# Side-chain swaps in a minibinder against SETD9

The target was human SET domain-containing protein 9 (SETD9).

Target sequence: MPGRLLRGLWQRWRRYKYRFVPWIALNLSHNPRTLRYVPEESKDKVISDEDVLGTLLKVFQALFLNDFNKQSEILSMLPESVKSKYQDLLAVEHQGVKLLENRHQQQSTFKPEEILYKTLGFSVAQATSSLISAGKGVFVTKGLVPKGAVVSMYPGTVYQKYEPIFFQSIGNPFIFRCLDGVLIDGNDKGISKVVYRSCNGRDRLGPLKMSDSTWLTSEIHNPLAVGQYVNNCSNDRAANVCYQEFDVPAVFPIELKQYLPNIAYSYDKQSPLRCVVLVALRDINQGEELFSNYYTIVS

Starting minibinder sequence: SKVRVTIEGSDPEKVREIVDRAVEIAEELGGEVVIEITFDGNKLYVYIVVEGLSEEDAKRLAEEIRKIAEELGVKVEVKIKPEK

The two are predicted to dock like this:
Amino acid sequence: MPGRLLRGLWQRWRRYKYRFVPWIALNLSHNPRTLRYVPEESKDKVISDEDVLGTLLKVFQALFLNDFNKQSEILSMLPESVKSKYQDLLAVEHQGVKLLENRHQQQSTFKPEEILYKTLGFSVAQATSSLISAGKGVFVTKGLVPKGAVVSMYPGTVYQKYEPIFFQSIGNPFIFRCLDGVLIDGNDKGISKVVYRSCNGRDRLGPLKMSDSTWLTSEIHNPLAVGQYVNNCSNDRAANVCYQEFDVPAVFPIELKQYLPNIAYSYDKQSPLRCVVLVALRDINQGEELFSNYYTIVS
Amino acid sequence: SKVRVTIEGSDPEKVREIVDRAVEIAEELGGEVVIEITFDGNKLYVYIVVEGLSEEDAKRLAEEIRKIAEELGVKVEVKIKPEK
């Protein structure tokens, strides 16, 4: 009977549709993959883009200066307009190499999480979640997070609308869907990891990296880049952070791009790089786990 | 040695299984993996290049990929090229 065959094919199609249908088609439909309710009248931004940018620049600058002896070699390969920002430090580093090198180098090479604490007054890290069966979570490990602070960044490969994300999407709980259909694959394992590294190698300018790949490793250079492990809120766990989308402006300092935990999948030069930050909805005390107010559609 | 793998198939779970296994072995062997995936509306095409392998490890990777592709009935072409 044709009806029985059609029902069987329909059930097989329903089971496989996200495996066979390219992400481009899903993005064009504008169907949300999340249960996130963001009415068109509401703003999903708690703080301004200028505040986000200012915070990222402050942190990335501090990370860069903490490791300045390694960065001075990279600076020698950059335009004079960039090097002139650091000319006093380059002069001091050159003069002091023989006399003060060992003592000051030890103090100038703090761990990234210590730089975060010194810069923002708090630090975060991933650890085993307080939720049973949730795996990893993200915790405030030191200090107090004030309401409105940028607490974390969602790492991963950025896919524009109309770009394919086939295998990366299968069984992948770390795909973040932006309001406009841009996707970020924050999975640090398997095919997703290899894709990110392939894009990072593609965009590298000699020794200068145009994105941070260390979020894929055990030694993270950007301590904010743990946002893929922030769990969703629930009835038993109220949200204390929200996600906020941010496009990296064209004026972003080239020497600081090495700390951006995002990279575009293709050479789409027409669109700015999308980043996603996590912003505190209230003061968050030391020892608290982060929970987002963003709902994910689980299909 | 450089290993170039081309995978072609219409069953995405079987293609994914080969890709997952290839990536796993390549990382165990210390190879640098580059991947590109395309879809023509009917079949998936996966291009994998693994660099930085010894000749012995490259042959092991190629043999393992061919074995699992045969088990799954998926079309695979594997080439080994010397590196500079």
């Amino acid at each position: 009977m044709p009806g029985r065959l059609l029902r069987g094919l329909w059930q097989r199609w329903r089971r496989y549709k996200y495996r066979f249908v390219p992400w481009i088609a899903l993005n064009l439909s504008h169907n949300p993959r999340t249960l996130r309710y963001v009415p068109e009248e509401s703003k999903d931004k708690v703080i301004s883009d200028e505040d986000v940018l200012g915070t990222l620049l402050k942190v990335f600058q501090a990370l860069f200066l903490n490791d300045f002896n390694k960065q001075s070699e990279i600076l020698s390969m950059l335009p004079e307009s960039v090097k002139s920002k650091y000319q006093d430090l380059l002069a001091v580093e050159h003069q002091g190499v023989k006399l003060l090198e060992n003592r000051h180098q030890q103090q100038s090479t703090f761990k990234p999480e210590e730089i975060l604490y010194k810069t923002l007054g708090f630090s975060v890290a991933q650890a085993t979640s307080s939720l049973i069966s949730a795996g990893k979570g993200v915790f405030v490990t030191k200090g107090l997070v004030p309401k409105g602070a940028v607490v974390s960044m969602y790492p991963g490969t950025v896919y524009q609308k109309y770009e394919p994300i086939f295998f990366q999407s299968i069984g992948n709980p770390f795909i973040f869907r932006c309001l406009d259909g841009v996707l970020i694959d924050g999975n640090d394992k398997g095919i997703s990891k290899v894709v990110y590294r392939s894009c990072n190698g593609r965009d590298r300018l000699g020794p200068l990296k145009m994105s941070d790949s260390t979020w894929l490793t055990s030694e993270i250079h950007n301590p904010l880049a743990v946002g893929q492990y922030v769990n969703n809120c629930s009835n038993d766990r109220a949200a204390n952070v929200c996600y906020q989308e941010f496009d990296v402006p064209a004026v972003f300092p080239i020497e600081l791009k090495q700390y951006l935990p995002n990279i575009a999948y293709s050479y789409d030069k027409q669109s700015p790089l999308r980043c996603v930050v996590l912003v505190a909805l209230r003061d968050i005390n030391q020892g608290e786990e982060l929970f987002s107010n963003y709902y994910t559609i689980v299909s | 040695s450089k290993v170039r793998v081309t995978i072609e198939g219409s069953d995405p779970e079987k293609v994914r299984e080969i890709v997952d296994r290839a990536v796993e072995i390549a990382e165990e062997l210390g190879g640098e993996v580059v991947i590109e995936i395309t879809f023509d509306g009917n079949k998936l095409y996966v291009y994998i290049v693994v660099e930085g392998l010894s000749e012995e490890d490259a042959k092991r990777l190629a043999e393992e990929i061919r074995k699992i592709a045969e088990e799954l009935g998926v079309k695979v072409e594997v080439k080994i090229k010397p590196e500079k």

Every statement about binding is a prediction drawn from a modelled interface; neither structures nor outcomes were measured.

## Design 1: T38E and F39I

Swapping T38E and F39I into the binder's second strand was disfavored by the calculation, and the starting sequence remained the parent. F39 had rested against target F166, while T38 had no steady partner. Losing an aromatic pairing may have hurt, but the variant could not be placed reliably on the target, and neither swap can be blamed alone.

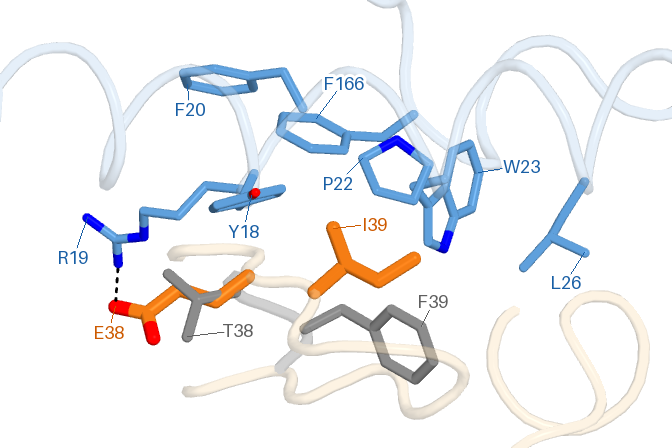
F39I and T38E near target Y18, W23 and F166, with old side chains in gray, new ones in orange and target residues in blue. Throughout, dashed lines are the polar contacts of just the one model drawn; the discussion ignores those that don't recur across predictions.

## Design 2: V15G and V34H

V15G, in the first helix, paired with V34H, in the second strand, was also disfavored by the calculation. V15 had packed against target F167, and V34 had grazed target S198. Glycine removes a hydrophobic side chain and tends to destabilize helices, either of which could matter, although no trustworthy pose was available to show it. Both swaps were dropped.

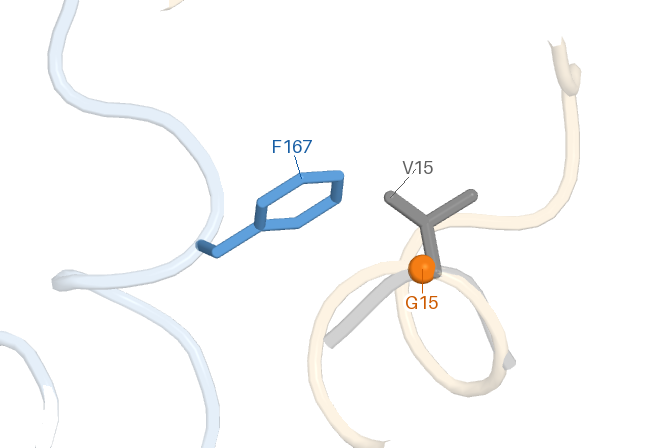
V15G beside target F167, with the old binder laid onto the new pose.

## Design 3: V23I, V34Y and L44W

Together, V23I, V34Y and L44W were strongly favored, and this design became the parent. In the first helix, I23 kept the valine's contact with target V194 and also reached I191. Y34 settled against target S198, which V34 had only brushed. On the third strand, W44 met target F166 and F167 as the leucine had, but with a broad aromatic ring.

The pose shifted, bringing binder P12 onto target F167 and binder I35 onto target I191. Fuller coverage of these two hydrophobic patches probably explains the gain, though the three swaps share the credit.

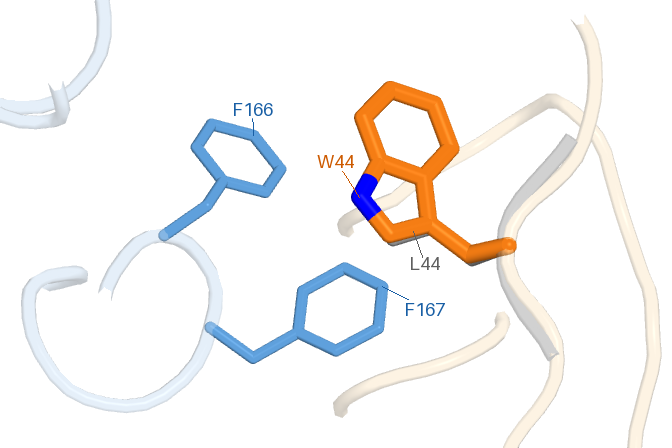
L44W with target F166 and F167, the old binder overlaid on the new pose.

## Design 4: F39Y

F39Y alone left the prediction essentially unchanged and was not kept. In the new parent, F39 no longer had a steady target contact. The tyrosine lay against target W23 and F166 in a shifted pose, but this added aromatic packing brought no evident benefit.

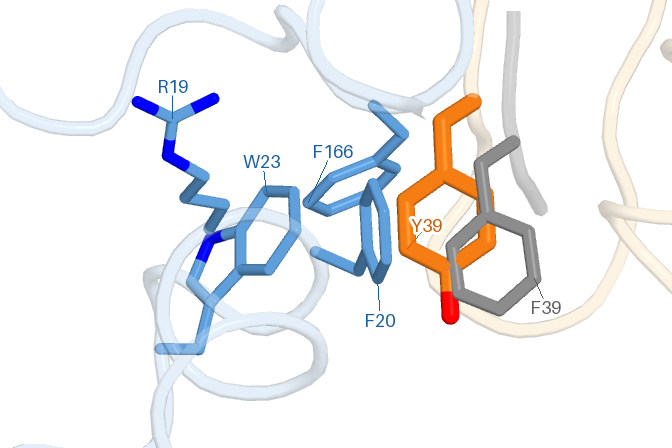
F39Y among target R19, F20, W23 and F166.

## Design 5: F39Y, N42D and Y47K

Combining F39Y with N42D, in a loop, and Y47K, in the third strand, was neither favored nor disfavored, so the parent stayed. None of the three original residues had engaged the target steadily. Y39 now hydrogen-bonded to target R14 and packed against R14 and Y18, D42 skimmed target W10 and R14, and K47 found no partner.

As the pose moved, the backbone of binder D40 and G41 bonded to target Q11 and R14, respectively, while binder P12 left target F167. The gains and the loss may have offset each other.

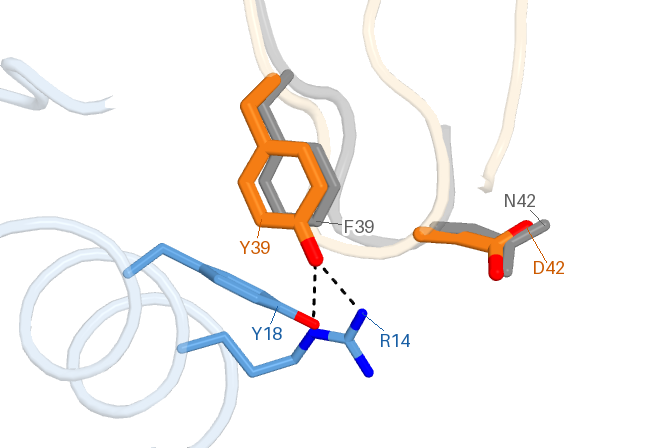
F39Y and N42D near target R14 and Y18, with the old binder superimposed on the new pose.

## Design 6: F39W

With F39W, the calculation again came out level, and the swap was set aside. Unlike the parent's phenylalanine, the tryptophan reached target W23 and F166. The binder repositioned so that its E36 hydrogen-bonded to target W13, but its W44 lost target F166 and its I35 lost target I191. The larger ring seems to have traded one set of contacts for another.

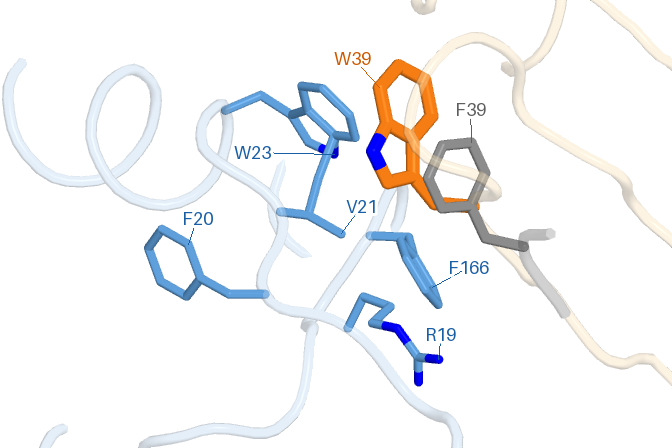
F39W with target R19, F20, V21, W23 and F166.

## Design 7: E13L

E13L, in the first helix, was favored by the calculation and carried into the parent. E13 had hydrogen-bonded to target H30, whereas L13 made only glancing contact with target I170. Binder Y34 also came away from target S198.

These contacts do not explain the improvement. Leucine may suit the edge of a hydrophobic patch better than a charged glutamate, which is costly to shield from water.

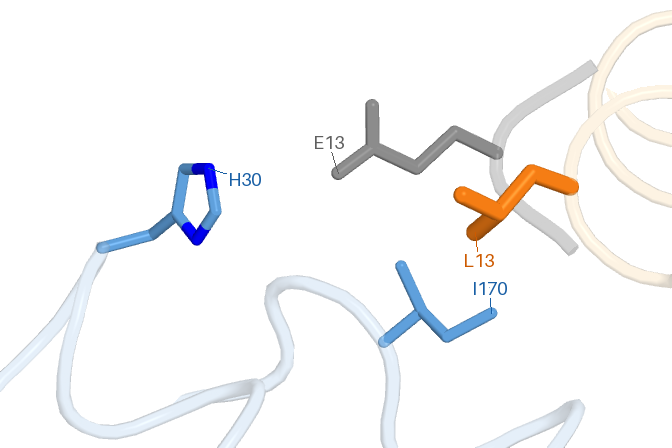
E13L near target H30 and I170.

## Design 8: R16I, F39D and W44I

A design carrying R16I, F39D and W44I was strongly disfavored and discarded. From the first helix, R16 had hydrogen-bonded to the backbone of target F167 and I170 while packing against both and against I191. I16, whose side chain cannot form hydrogen bonds, retained only the packing with F167. I44 kept the tryptophan's contacts with target Y18 and F167 but lost F166.

D39 formed a salt bridge with target R19 and touched F166, where F39 had merely grazed target R15. Elsewhere, binder V19 lost target I191. Weaker anchoring at positions 16 and 44 is a plausible cause, though no swap was isolated.

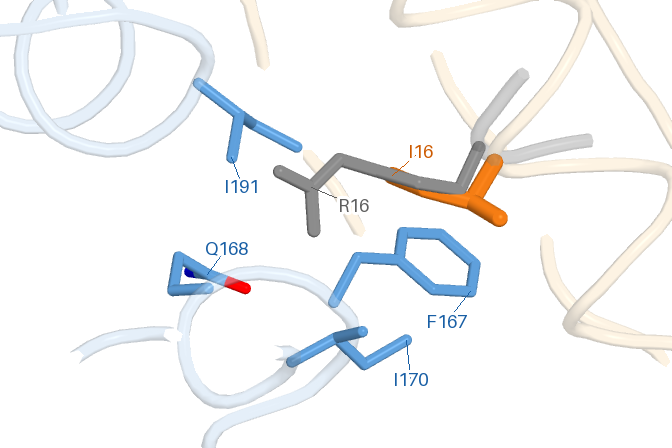
R16I with target F167, Q168, I170 and I191.

## Design 9: V15I

V15I was slightly favored by the calculation and joined the parent. Both valine and isoleucine packed against target F167, and binder Y34 regained target S198. One extra carbon may have filled the space beside the ring a little better, consistent with the small gain.

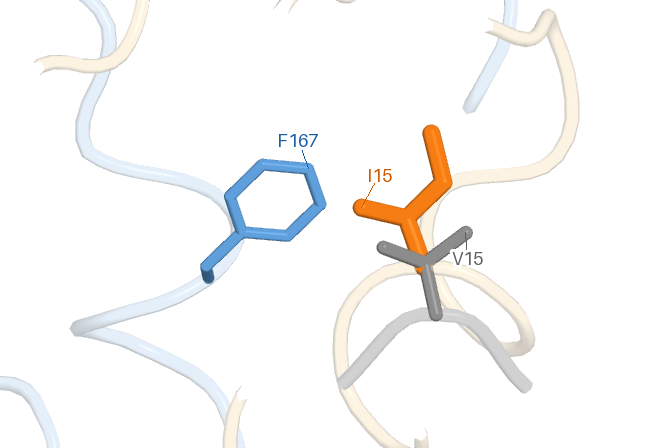
V15I next to target F167.

## Design 10: T38R, F39Y and D40S

The swaps T38R, F39Y and D40S made no appreciable difference to the prediction and were not retained. These positions, running from the second strand into a loop, had no lasting target contact before or after. Binder V33 gained a backbone hydrogen bond to target R197, while binder R16 lost its bond to target I170 and its packing with I191, perhaps an even exchange.

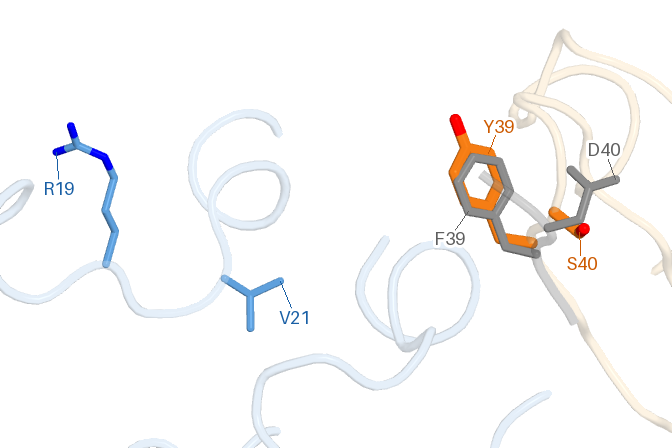
F39Y and D40S near target R19 and V21.

## Design 11: P12L, V19M and W44M

P12L and V19M, both in the first helix, together with W44M, were heavily disfavored by the calculation, so the parent stood. L12 kept the proline's contact with target F167, and M19 added F167 to the valine's contact with target I191. However, W44 had spanned target P164, F166 and F167, and M44 reached only F167.

In the altered pose, binder I15 lost target F167 and binder R16 lost target I170; additions such as a salt bridge from binder E27 to target K193 did not compensate. Flexible methionine may be a poor substitute for the flat tryptophan ring, but the helix swaps could also have disturbed the fit.

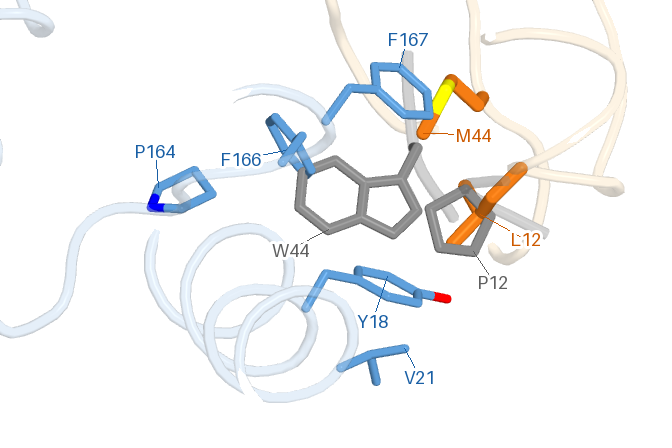
W44M and P12L with target Y18, P164, F166 and F167.

## Design 12: F39Y

On the updated parent, F39Y was neutral in the calculation and was again left out. Where F39 had no stable partner, Y39 hydrogen-bonded to the backbone of target Y18, and binder D11 gained a salt bridge with target R14. Such polar contacts compete with water, which may explain why they added so little.

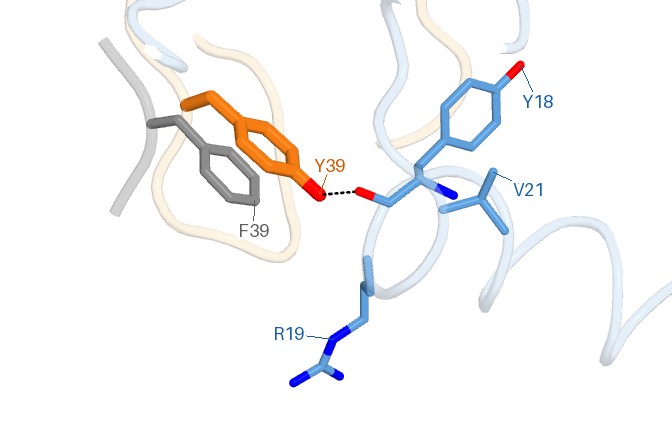
F39Y beside target Y18, R19 and V21.

## Design 13: T38R

By itself, T38R came out about even with the parent, which was retained. Neither threonine nor arginine held a target contact, suggesting that this strand position lay outside the interface. Binder L13 picked up target L26 without apparent effect.

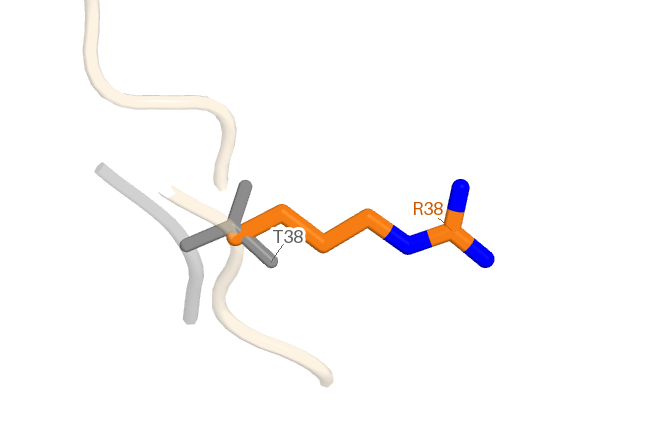
T38R, with no target residue near enough to be drawn.

## Design 14: F39L and N42D

With F39L and N42D in place, the calculation showed no preference between this design and the parent, and neither swap was adopted. Both positions had lacked steady contacts; now L39 packed against target Y18 and D42 formed a salt bridge with target R14. Meanwhile, binder R16 and I37 lost hydrogen bonds to target I170 and Y265, respectively, and binder W44 lost target F166. Gains at the edge may have been cancelled by losses at the center.

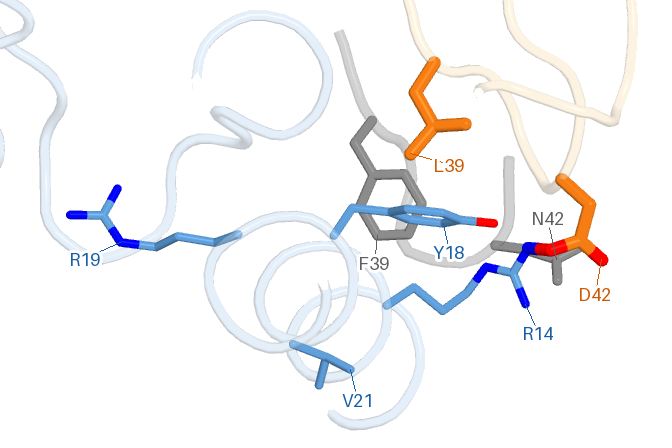
F39L and N42D near target R14, Y18, R19 and V21.

## The final design

The best design overall was design 9, carrying E13L, V15I, V23I, V34Y and L44W. It was strongly favored over the start, and its interface was predicted with confidence.

Final sequence: SKVRVTIEGSDPLKIREIVDRAIEIAEELGGEVYIEITFDGNKWYVYIVVEGLSEEDAKRLAEEIRKIAEELGVKVEVKIKPEK

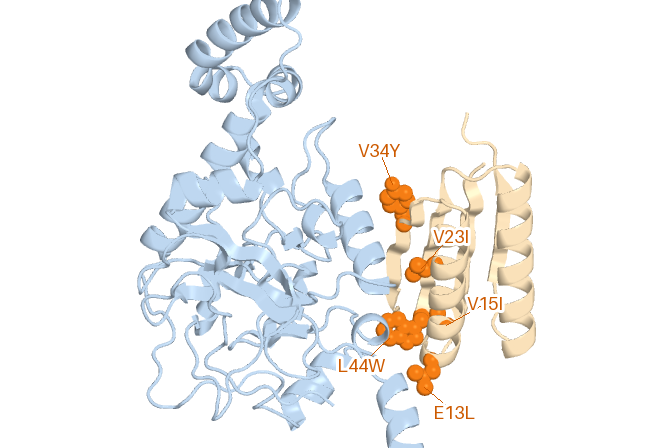
The whole final complex, with the target pale blue, the binder pale orange and side chains that differ from the start as orange spheres.

## What the predictions favor against SETD9

The predictions favored hydrophobic coverage of two target patches. Around target F166 and F167, binder P12, I15, I37 and W44 supplied the packing, with a large aromatic at 44 and a slight preference for isoleucine over valine at 15. Binder R16 added both packing and hydrogen bonds to the target backbone at F167 and I170, and leucine was preferred to glutamate at nearby position 13.

The second patch, target I191, V194 and V195, was covered by the branched aliphatic side chains of binder V19, I23, V33 and I35. Alongside it, binder Y34 lay against target S198, and the acidic binder residues E27 and E32 paired with target R197. The backbone of binder I35 and I37 bonded to target S198 and Y265.

The calculation disfavored every design that shrank binder position 15, 16 or 44, although each carried other swaps too. Once W44 and its companion swaps were in place, changes at positions 38 to 42 brought no gain, even when they added contacts. The predictions therefore favor keeping R16 and W44, packing both patches closely, and avoiding peripheral contacts that come at their expense.